# Side-chain changes in a minibinder against UPF0102 protein A0129_06195

The target was the UPF0102 protein A0129_06195 from an unclassified Limnobacter, and the sequence used may represent one domain of it. Its binding site was a helical surface bearing basic, amide and hydrophobic side chains, flanked by loop residues.

Target sequence: MAVLTEGQLAETQALRLLERHGLILVTRNHRCRCGEIDLIMAHGNTAVVVEVRLRNNSRHGSALESISTRKQARVSRCAKLWWVQQGQRKFKHLRFDVVALENGTEPQWVQNAWQISN

Starting design, a 72-residue minibinder: QPSLEERLKNFLFVVKDMISPEQYKKLVELIEKYKGPDGNEKLIKELRKVNEENGGDDLEDVIEALEFILFN

The two are predicted to dock like this:
């Protein structure tokens, strides 16, 4: 039995949350040269790119406040490349969600957390 | 499942925002030059050559995506 890191536990918790809501895992920890994607999930004809965040202190934050513009750009570029390689063969839409987890609070799942920008 | 031609069209649409206009023009030019199934290896080799001449990093992820599309 392996001991999971806090990050691995958070990803697993996010995965279970999303599965309870009917999403199906496509892949975990997809790596590009430009970045990486925590989870890609299927929701019908939509591929859902999920960024999982573990927060130590929740003060004023929605999940969106903790994700830098640079991180969004890296995840988005990686997702676009995955899409043209693999995703477009099976899915019609691509969406970006965030799942934020912290001790003692309910998970926060933000659907359509950001849009692909030019 | 979308055709190879549809997947290439979508690839070009997506990557247009990722690379310079000059790189995009060269990419489209080479795709047209090496049209056909026998040209795919030549296309990828030529694109990697062009990328290496320009410093080696800024097109590699785009070339890898195109290679995947053409051979899978």
């Amino acid at each position: 039995m392996a001991v999971l890191t806090e990050g691995q536990l958070a990803e697993t918790q996010a995965l279970r949350l999303l599965e309870r809501h009917g999403l199906i895992l496509v892949t975990r920890n997809h790596r590009c040269r430009c970045g990486e994607i925590d989870l890609i999930m299927a929701h019908g004809n939509t591929a859902v790119v999920v960024e999982v965040r573990l927060r130590n202190n929740s003060r004023h934050g929605s999940a969106l406040e903790s994700i830098s513009t640079r991180k969004q750009a890296r995840v988005s570029r990686c997702a676009k490349l995955w899409w043209v390689q693999q995703g477009q063969r099976k899915f019609k839409h691509l969406r970006f969600d965030v799942v934020a987890l912290e001790n003692g609070t309910e998970p926060q799942w933000v659907q359509n957390a950001w849009q692909i920008s030019n | 499942q979308p055709s190879l031609e549809e997947r290439l069209k979508n690839f070009l649409f997506v990557v247009k925002d990722m690379i310079s206009p000059e790189q995009y023009k060269k990419l489209v030019e080479l795709i047209e030059k090496y049209k056909g199934p026998d040209g795919n290896e030549k296309l990828i080799k030529e694109l990697r050559k062009v990328n290496e001449e320009n410093g080696g990093d800024d097109l590699e992820d785009v070339i890898e995506a195109l290679e995947f599309i053409l051979f899978n």

The binder faced the site mainly with helices 1 and 4, which lay against the target's K80–R89 stretch and reached its R77, R33 and C-terminus. All structures and effects on binding were computed by prediction, and none was measured. Each design was made from the running best, initially the starting design.

## 1. D61V and A65Y

Binding was examined for the D61V/A65Y variant, and the result was a large predicted loss relative to the starting design. In helix 4, D61 had rested against target R33 and L81, and A65 against target Q85. The variant could not be placed reliably on the target. Removing an acid beside an arginine or crowding a space that fitted alanine could each have been responsible.

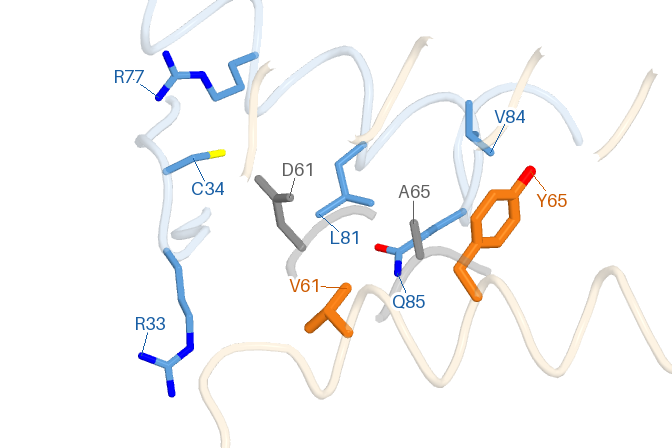
D61V and A65Y near target R33, R77, L81, V84 and Q85, with old side chains gray, new ones orange and target residues blue. These views use one predicted model apiece and draw its polar contacts as dashes; the text follows the consensus of the predictions, so the two can differ.

## 2. F11H and F68L

For the F11H/F68L variant, binding was expected to be much weaker than the running best's. F11 in helix 1 had covered target V84, while F68 in helix 4 had lain against target Q85 and Q86. No dependable binding arrangement emerged. A polar ring beside valine and the loss of a flat aromatic face beside the glutamines were both plausible causes.

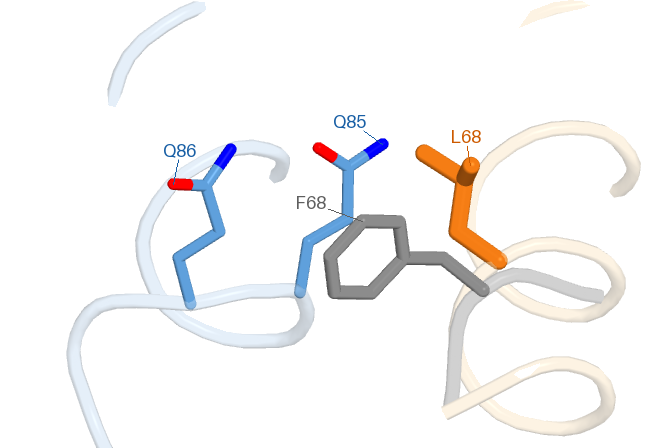
F68L near target Q85 and Q86, with the variant laid onto the earlier design's pose.

## 3. F11M and F68R

With F11M and F68R, predicted binding deteriorated relative to the running best. M11 still met target V84, whereas R68 kept target Q85 but lost Q86. Arginine also brought positive charge to an already basic site, which may have hurt, although its effect was not separated from the methionine's.

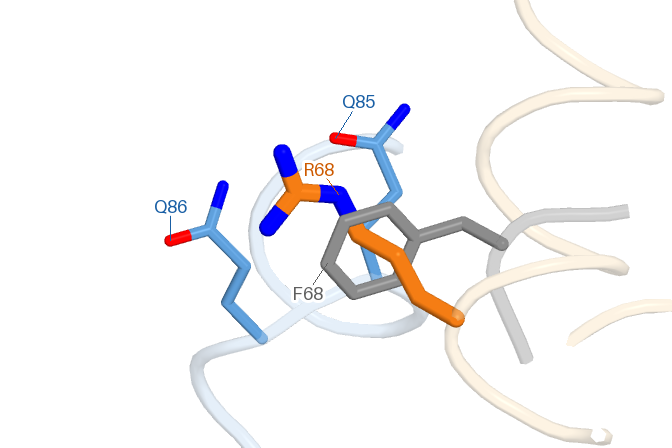
F68R near target Q85 and Q86.

## 4. Q1E

Examination of the Q1E variant gave a predicted gain over the running best. The binder's first residue only grazed target R89, as either glutamine or glutamate. Elsewhere, D17 formed a salt bridge with target K80, and E64 settled against target R33. The added negative charge may have complemented the basic site without a direct ion pair. Q1E was carried forward.

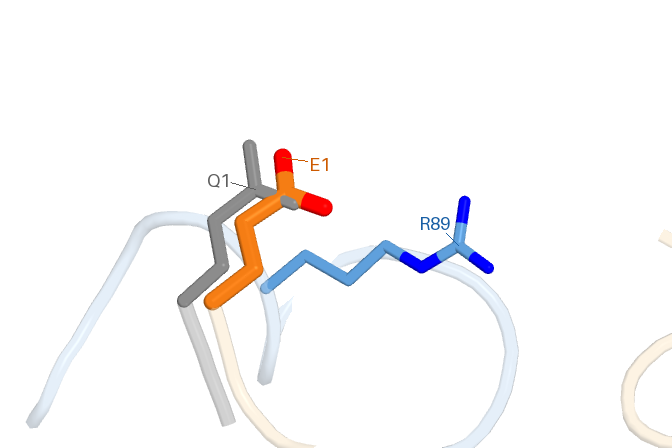
Q1E near target R89.

## 5. P2Y

For the P2Y variant, we expected weaker binding than the running best's. P2, in the N-terminal loop, had leaned on target R89, and tyrosine met target Q88 instead. R7 lost its packing with target Q88, as did F11 with target V84. Replacing the compact, rigid proline may have shifted the start of helix 1.

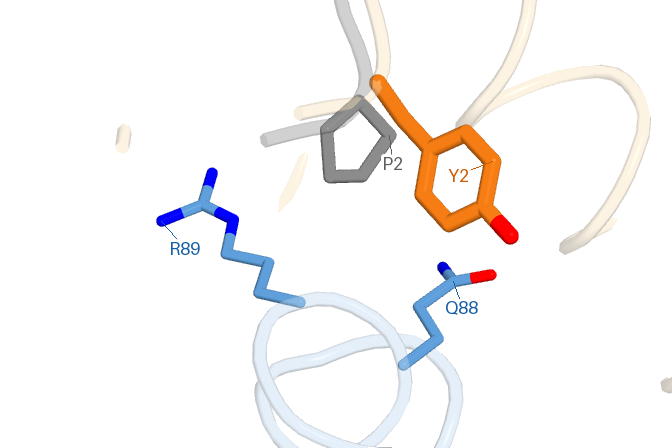
P2Y near target Q88 and R89.

## 6. P2A and F68L

With P2A and F68L, modelled binding deteriorated sharply. A2 gave up proline's contact with target R89, and L68 reached target Q85 but not Q86. E1 gained a salt bridge to target R89, but D61 lost one to target R77, and E64 no longer packed against target R33. Both designs containing F68L had fared very poorly, casting suspicion on leucine, though it was never tested alone.

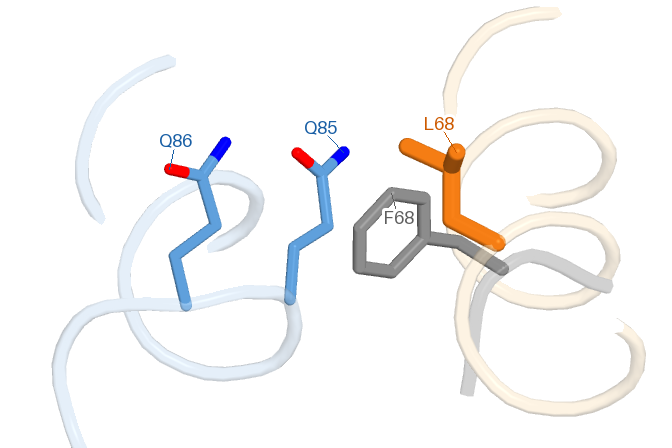
F68L near target Q85 and Q86.

## 7. N10L and M18Y

The N10L/M18Y variant was examined, and the result was a predicted loss relative to the running best. Both changes lay in helix 1. Leucine exchanged N10's hydrogen bond to target Q88 for packing on target V84. M18 had nestled among target R77, K80 and L81, hydrogen bonding to R77 through its own backbone; tyrosine bonded to R77's backbone instead and lost K80.

New contacts linked E1, P2 and D61 to target R89, Q88 and C32, respectively. However, the salt bridges from D17 to target K80 and from D61 to target R77 disappeared, along with E64's packing on target R33. The larger side chains may have reseated the binder at the expense of these pairings.

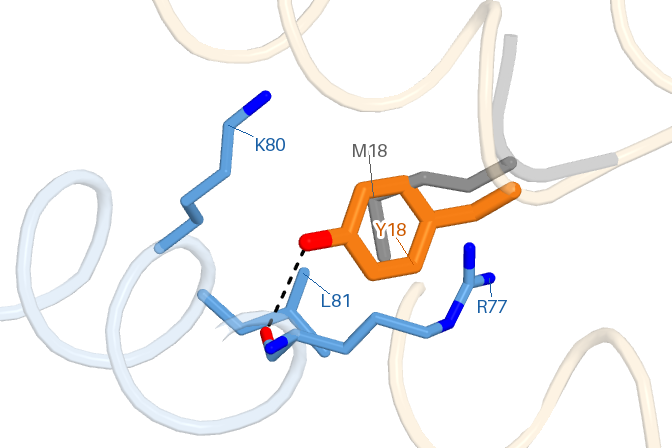
M18Y near target R77, K80 and L81, with the old binder laid onto the new pose.

## 8. F11M and D58K

For the F11M/D58K variant, binding was expected to be weaker than the running best's. Methionine again preserved contact with target V84. Loop residue 58 kept its backbone hydrogen bond to target R77, but lysine placed a positive charge beside that arginine. Repulsion was a reasonable explanation, though F11M may also have contributed.

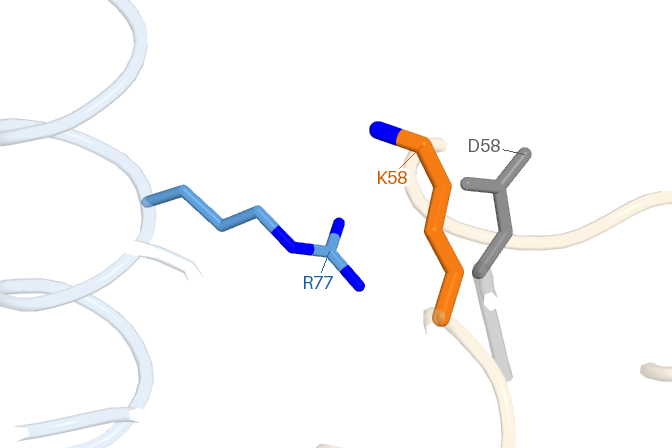
D58K near target R77.

## 9. E5D and F13I

With E5D and F13I, predicted binding improved over the running best. Neither helix 1 position touched the target consistently before or after, and D17 lost its salt bridge to target K80. The contacts therefore did not explain the gain, which could not be assigned to either change. Both were carried forward.

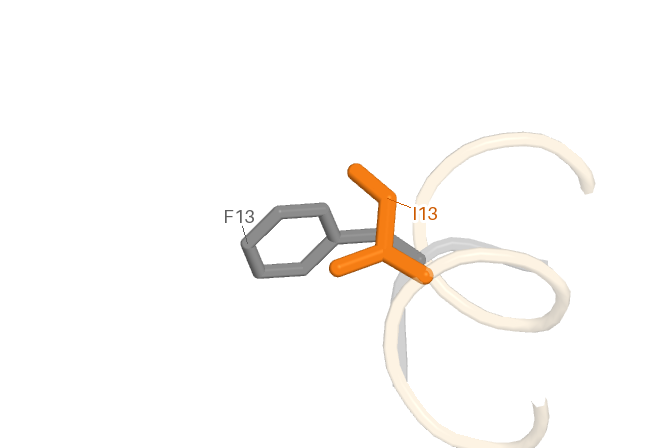
F13I, with no target residue close enough to be drawn.

## 10. F68Y

Examination of the F68Y variant showed approximate parity with the running best in predicted binding. Tyrosine lay against target Q85 and Q86 as phenylalanine had, whereas leucine and arginine had missed Q86. The aromatic ring appeared to be what spanned the two glutamines, with no evident benefit from the hydroxyl. F68 was retained.

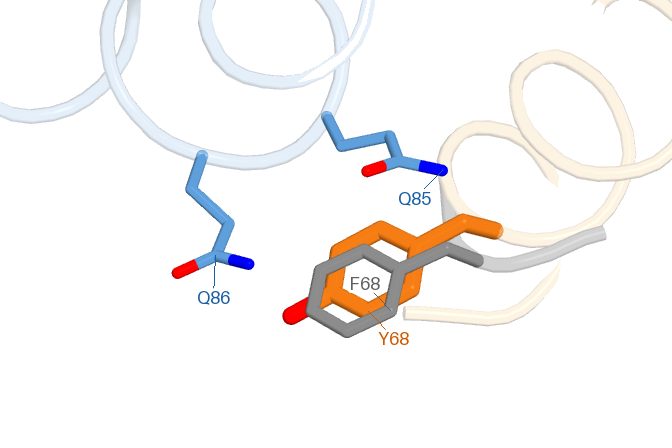
F68Y near target Q85 and Q86.

## 11. F11L

For the F11L variant, we expected weaker binding than the running best's. Leucine still touched target V84, but I69 in helix 4 no longer did. Residues 11 and 69 had shared this valine from separate helices, so leucine's branched shape may have disturbed their joint fit.

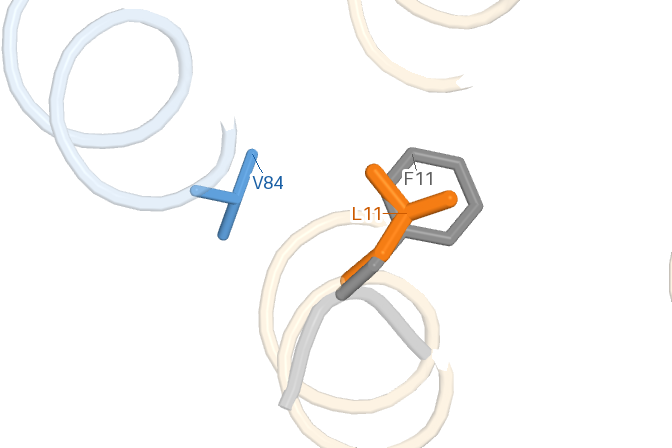
F11L near target V84.

## 12. Y24H and G39N

With Y24H and G39N, modelled binding improved relative to the running best. These positions, in helices 2 and 3, made no lasting contact with the target in either form. D17 regained its salt bridge to target K80, suggesting an indirect effect through the binder's fold, but the contributions of the two changes were unresolved. Both were carried forward.

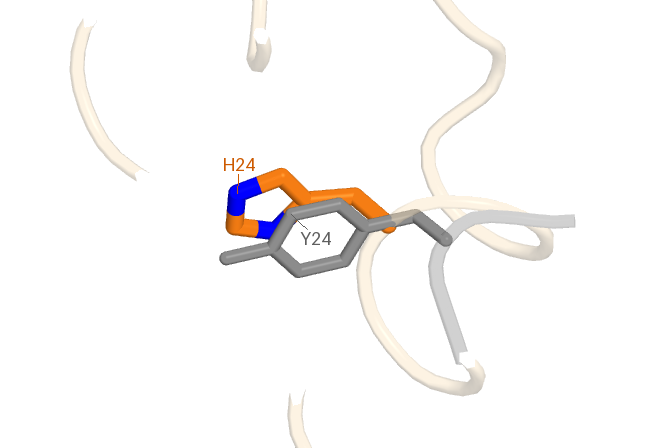
Y24H, with no target residue close enough to be drawn.

## 13. F68Y

F68Y was examined on the updated running best, and the result was near parity in predicted binding. Either ring covered target Q85 and Q86, consistent with the extra hydroxyl being tolerated but unneeded. The change was not kept.

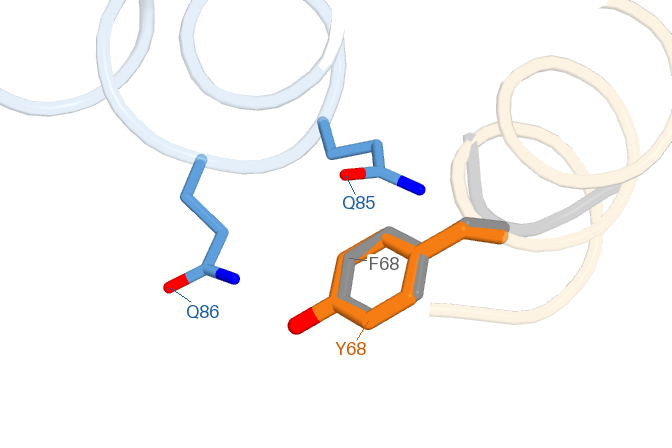
F68Y beside target Q85 and Q86.

## 14. N10H

For the N10H variant, binding was expected to be weaker than the running best's. Histidine hydrogen bonded to target W83 and merely packed against target Q88, asparagine's former bonding partner. R7 also left its packing on Q88 and bonded to the backbone of target Q85. Both replacements tried for N10 had removed its bond to Q88, suggesting that the short amide suited this spot better than the new contacts did.

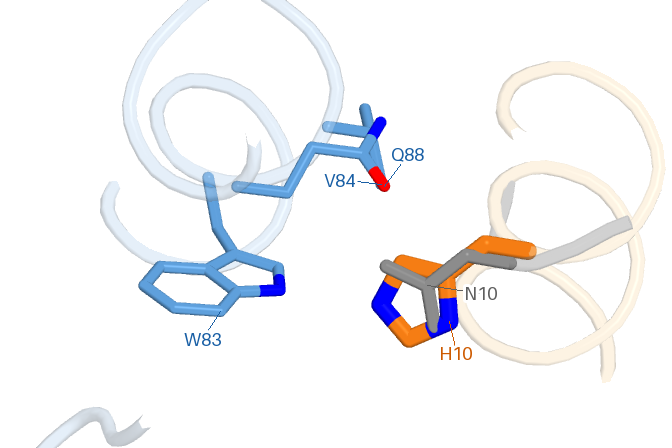
N10H near target W83, V84 and Q88.

## 15. K16R and F68Y

With K16R and F68Y, predicted binding remained essentially unchanged. Position 16 in helix 1 kept its positive charge and stayed clear of the target, while Y68 reproduced the packing on target Q85 and Q86. Neither conservative change was adopted.

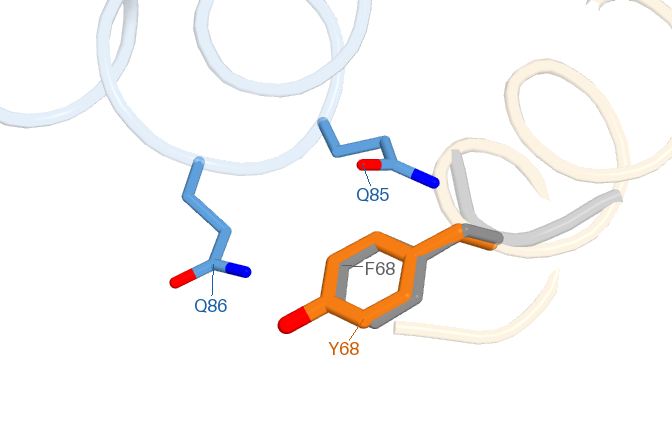
F68Y with target Q85 and Q86.

## 16. F11A and F68Y

Examination of the F11A/F68Y variant gave predicted binding about level with the running best's. Despite its small size, A11 still contacted target V84, and Y68 retained target Q85 and Q86. R7 gained a backbone hydrogen bond to target Q88, and D61 a salt bridge to target R33. M18 lost its backbone bond to target R77, and E64 its packing on R33.

Since alanine was tolerated where leucine had not been, bulk alone could not explain the preferences at position 11. A small side chain may have let the binder resettle, with gains offsetting losses. The running best was unchanged.

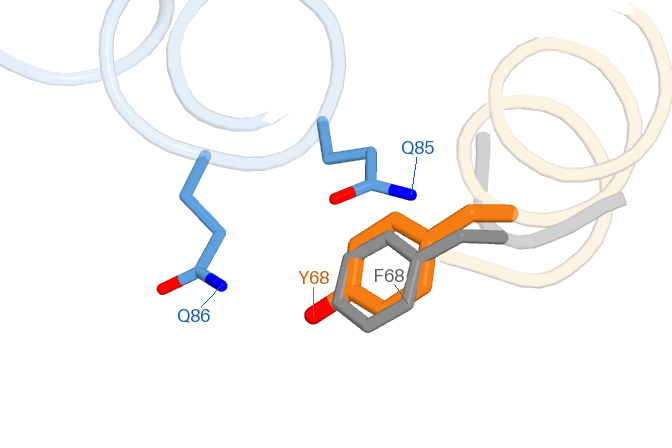
F68Y near target Q85 and Q86.

## 17. S20T and F68Y

For the S20T/F68Y variant, we expected binding roughly on par with the running best's. Loop position 20 had no regular target partner as serine or threonine, and Y68 again spanned target Q85 and Q86. The interface appeared indifferent to the added methyl and hydroxyl groups, and neither change was kept.

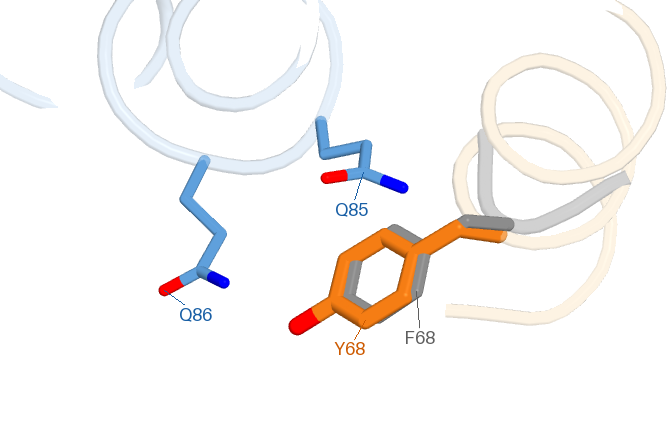
F68Y beside target Q85 and Q86.

## 18. E6D

With E6D, modelled binding stayed about the same. E6 in helix 1 had only brushed target Q88, and the shorter aspartate kept the charge while losing that contact. The contact therefore seemed dispensable. E6 was retained.

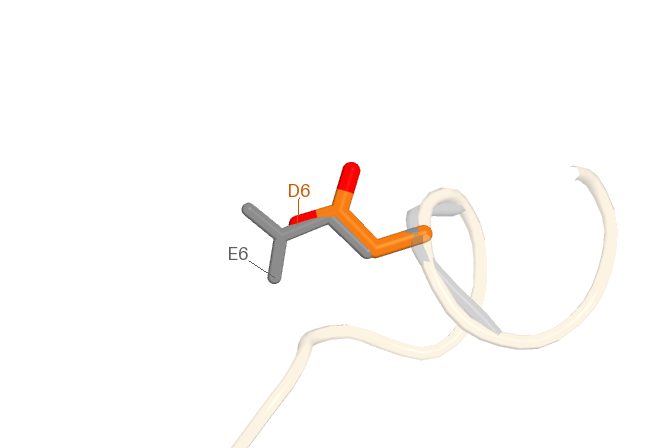
E6D, with no target residue close enough to be drawn.

## 19. F11A and L66V

The F11A/L66V variant was examined, and the result was approximate parity with the running best in predicted binding. A11 again met target V84, while position 66 in helix 4 stayed out of the interface. As in design 16, R7 gained a backbone hydrogen bond to target Q88 and E64 lost its packing on target R33. D57 now touched R33, and D58 formed a salt bridge with target R77, possibly in compensation. Neither change was adopted.

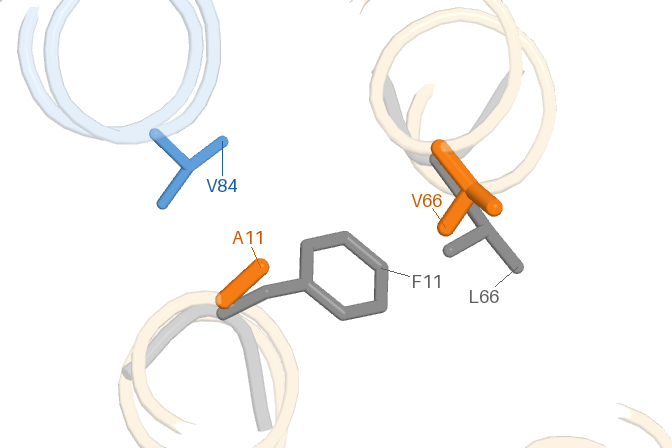
F11A and L66V, with target V84 drawn.

## The best design and the target's preferences

Design 12 was the best overall, carrying Q1E, E5D, F13I, Y24H and G39N. Its interface was modelled with confidence, and its predicted binding was far better than the starting design's.

Final sequence: EPSLDERLKNFLIVVKDMISPEQHKKLVELIEKYKGPDNNEKLIKELRKVNEENGGDDLEDVIEALEFILFN

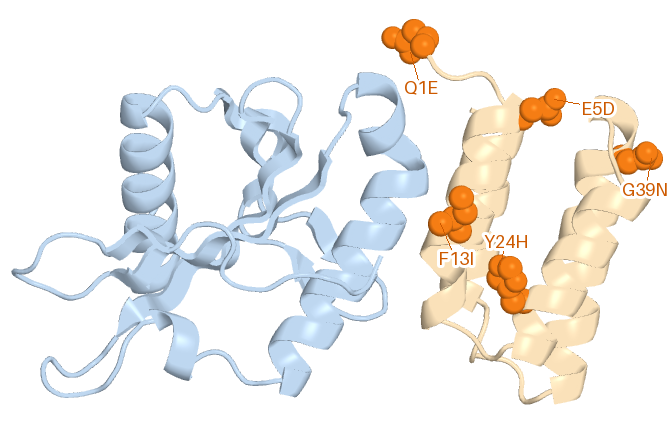
The whole final complex, with the target pale blue, the binder pale orange and side chains that differ from the start as orange spheres.

All the retained changes lay at the edge of the interface or away from it. The predictions thus favored preserving the central contacts, with gains coming from the periphery for reasons the contacts only partly explained.

At the center, target V84 was met by the hydrophobic F11, V14 and I69, and target R77, K80 and L81 by M18. The predictions favored phenylalanine at position 11 and tolerated alanine; leucine was worse, and histidine and methionine appeared only in poorer paired designs. Target Q85 and Q86 were best served by an aromatic ring at position 68, either phenylalanine or tyrosine, with the small A65 alongside. Target Q88 was suited by the amide of N10, and target R89 by P2, with further contacts from R7 and the backbone of N72.

Around this center, the predictions favored acids facing the target's basic residues: D17 at K80, D61 at R77, E60 and E64 at R33, and E1 near R89. They argued against replacing P2 or N10 and, less certainly because the changes came in pairs, against tyrosine at 18 or 65, leucine or arginine at 68, and loss of the acid at 58 or 61.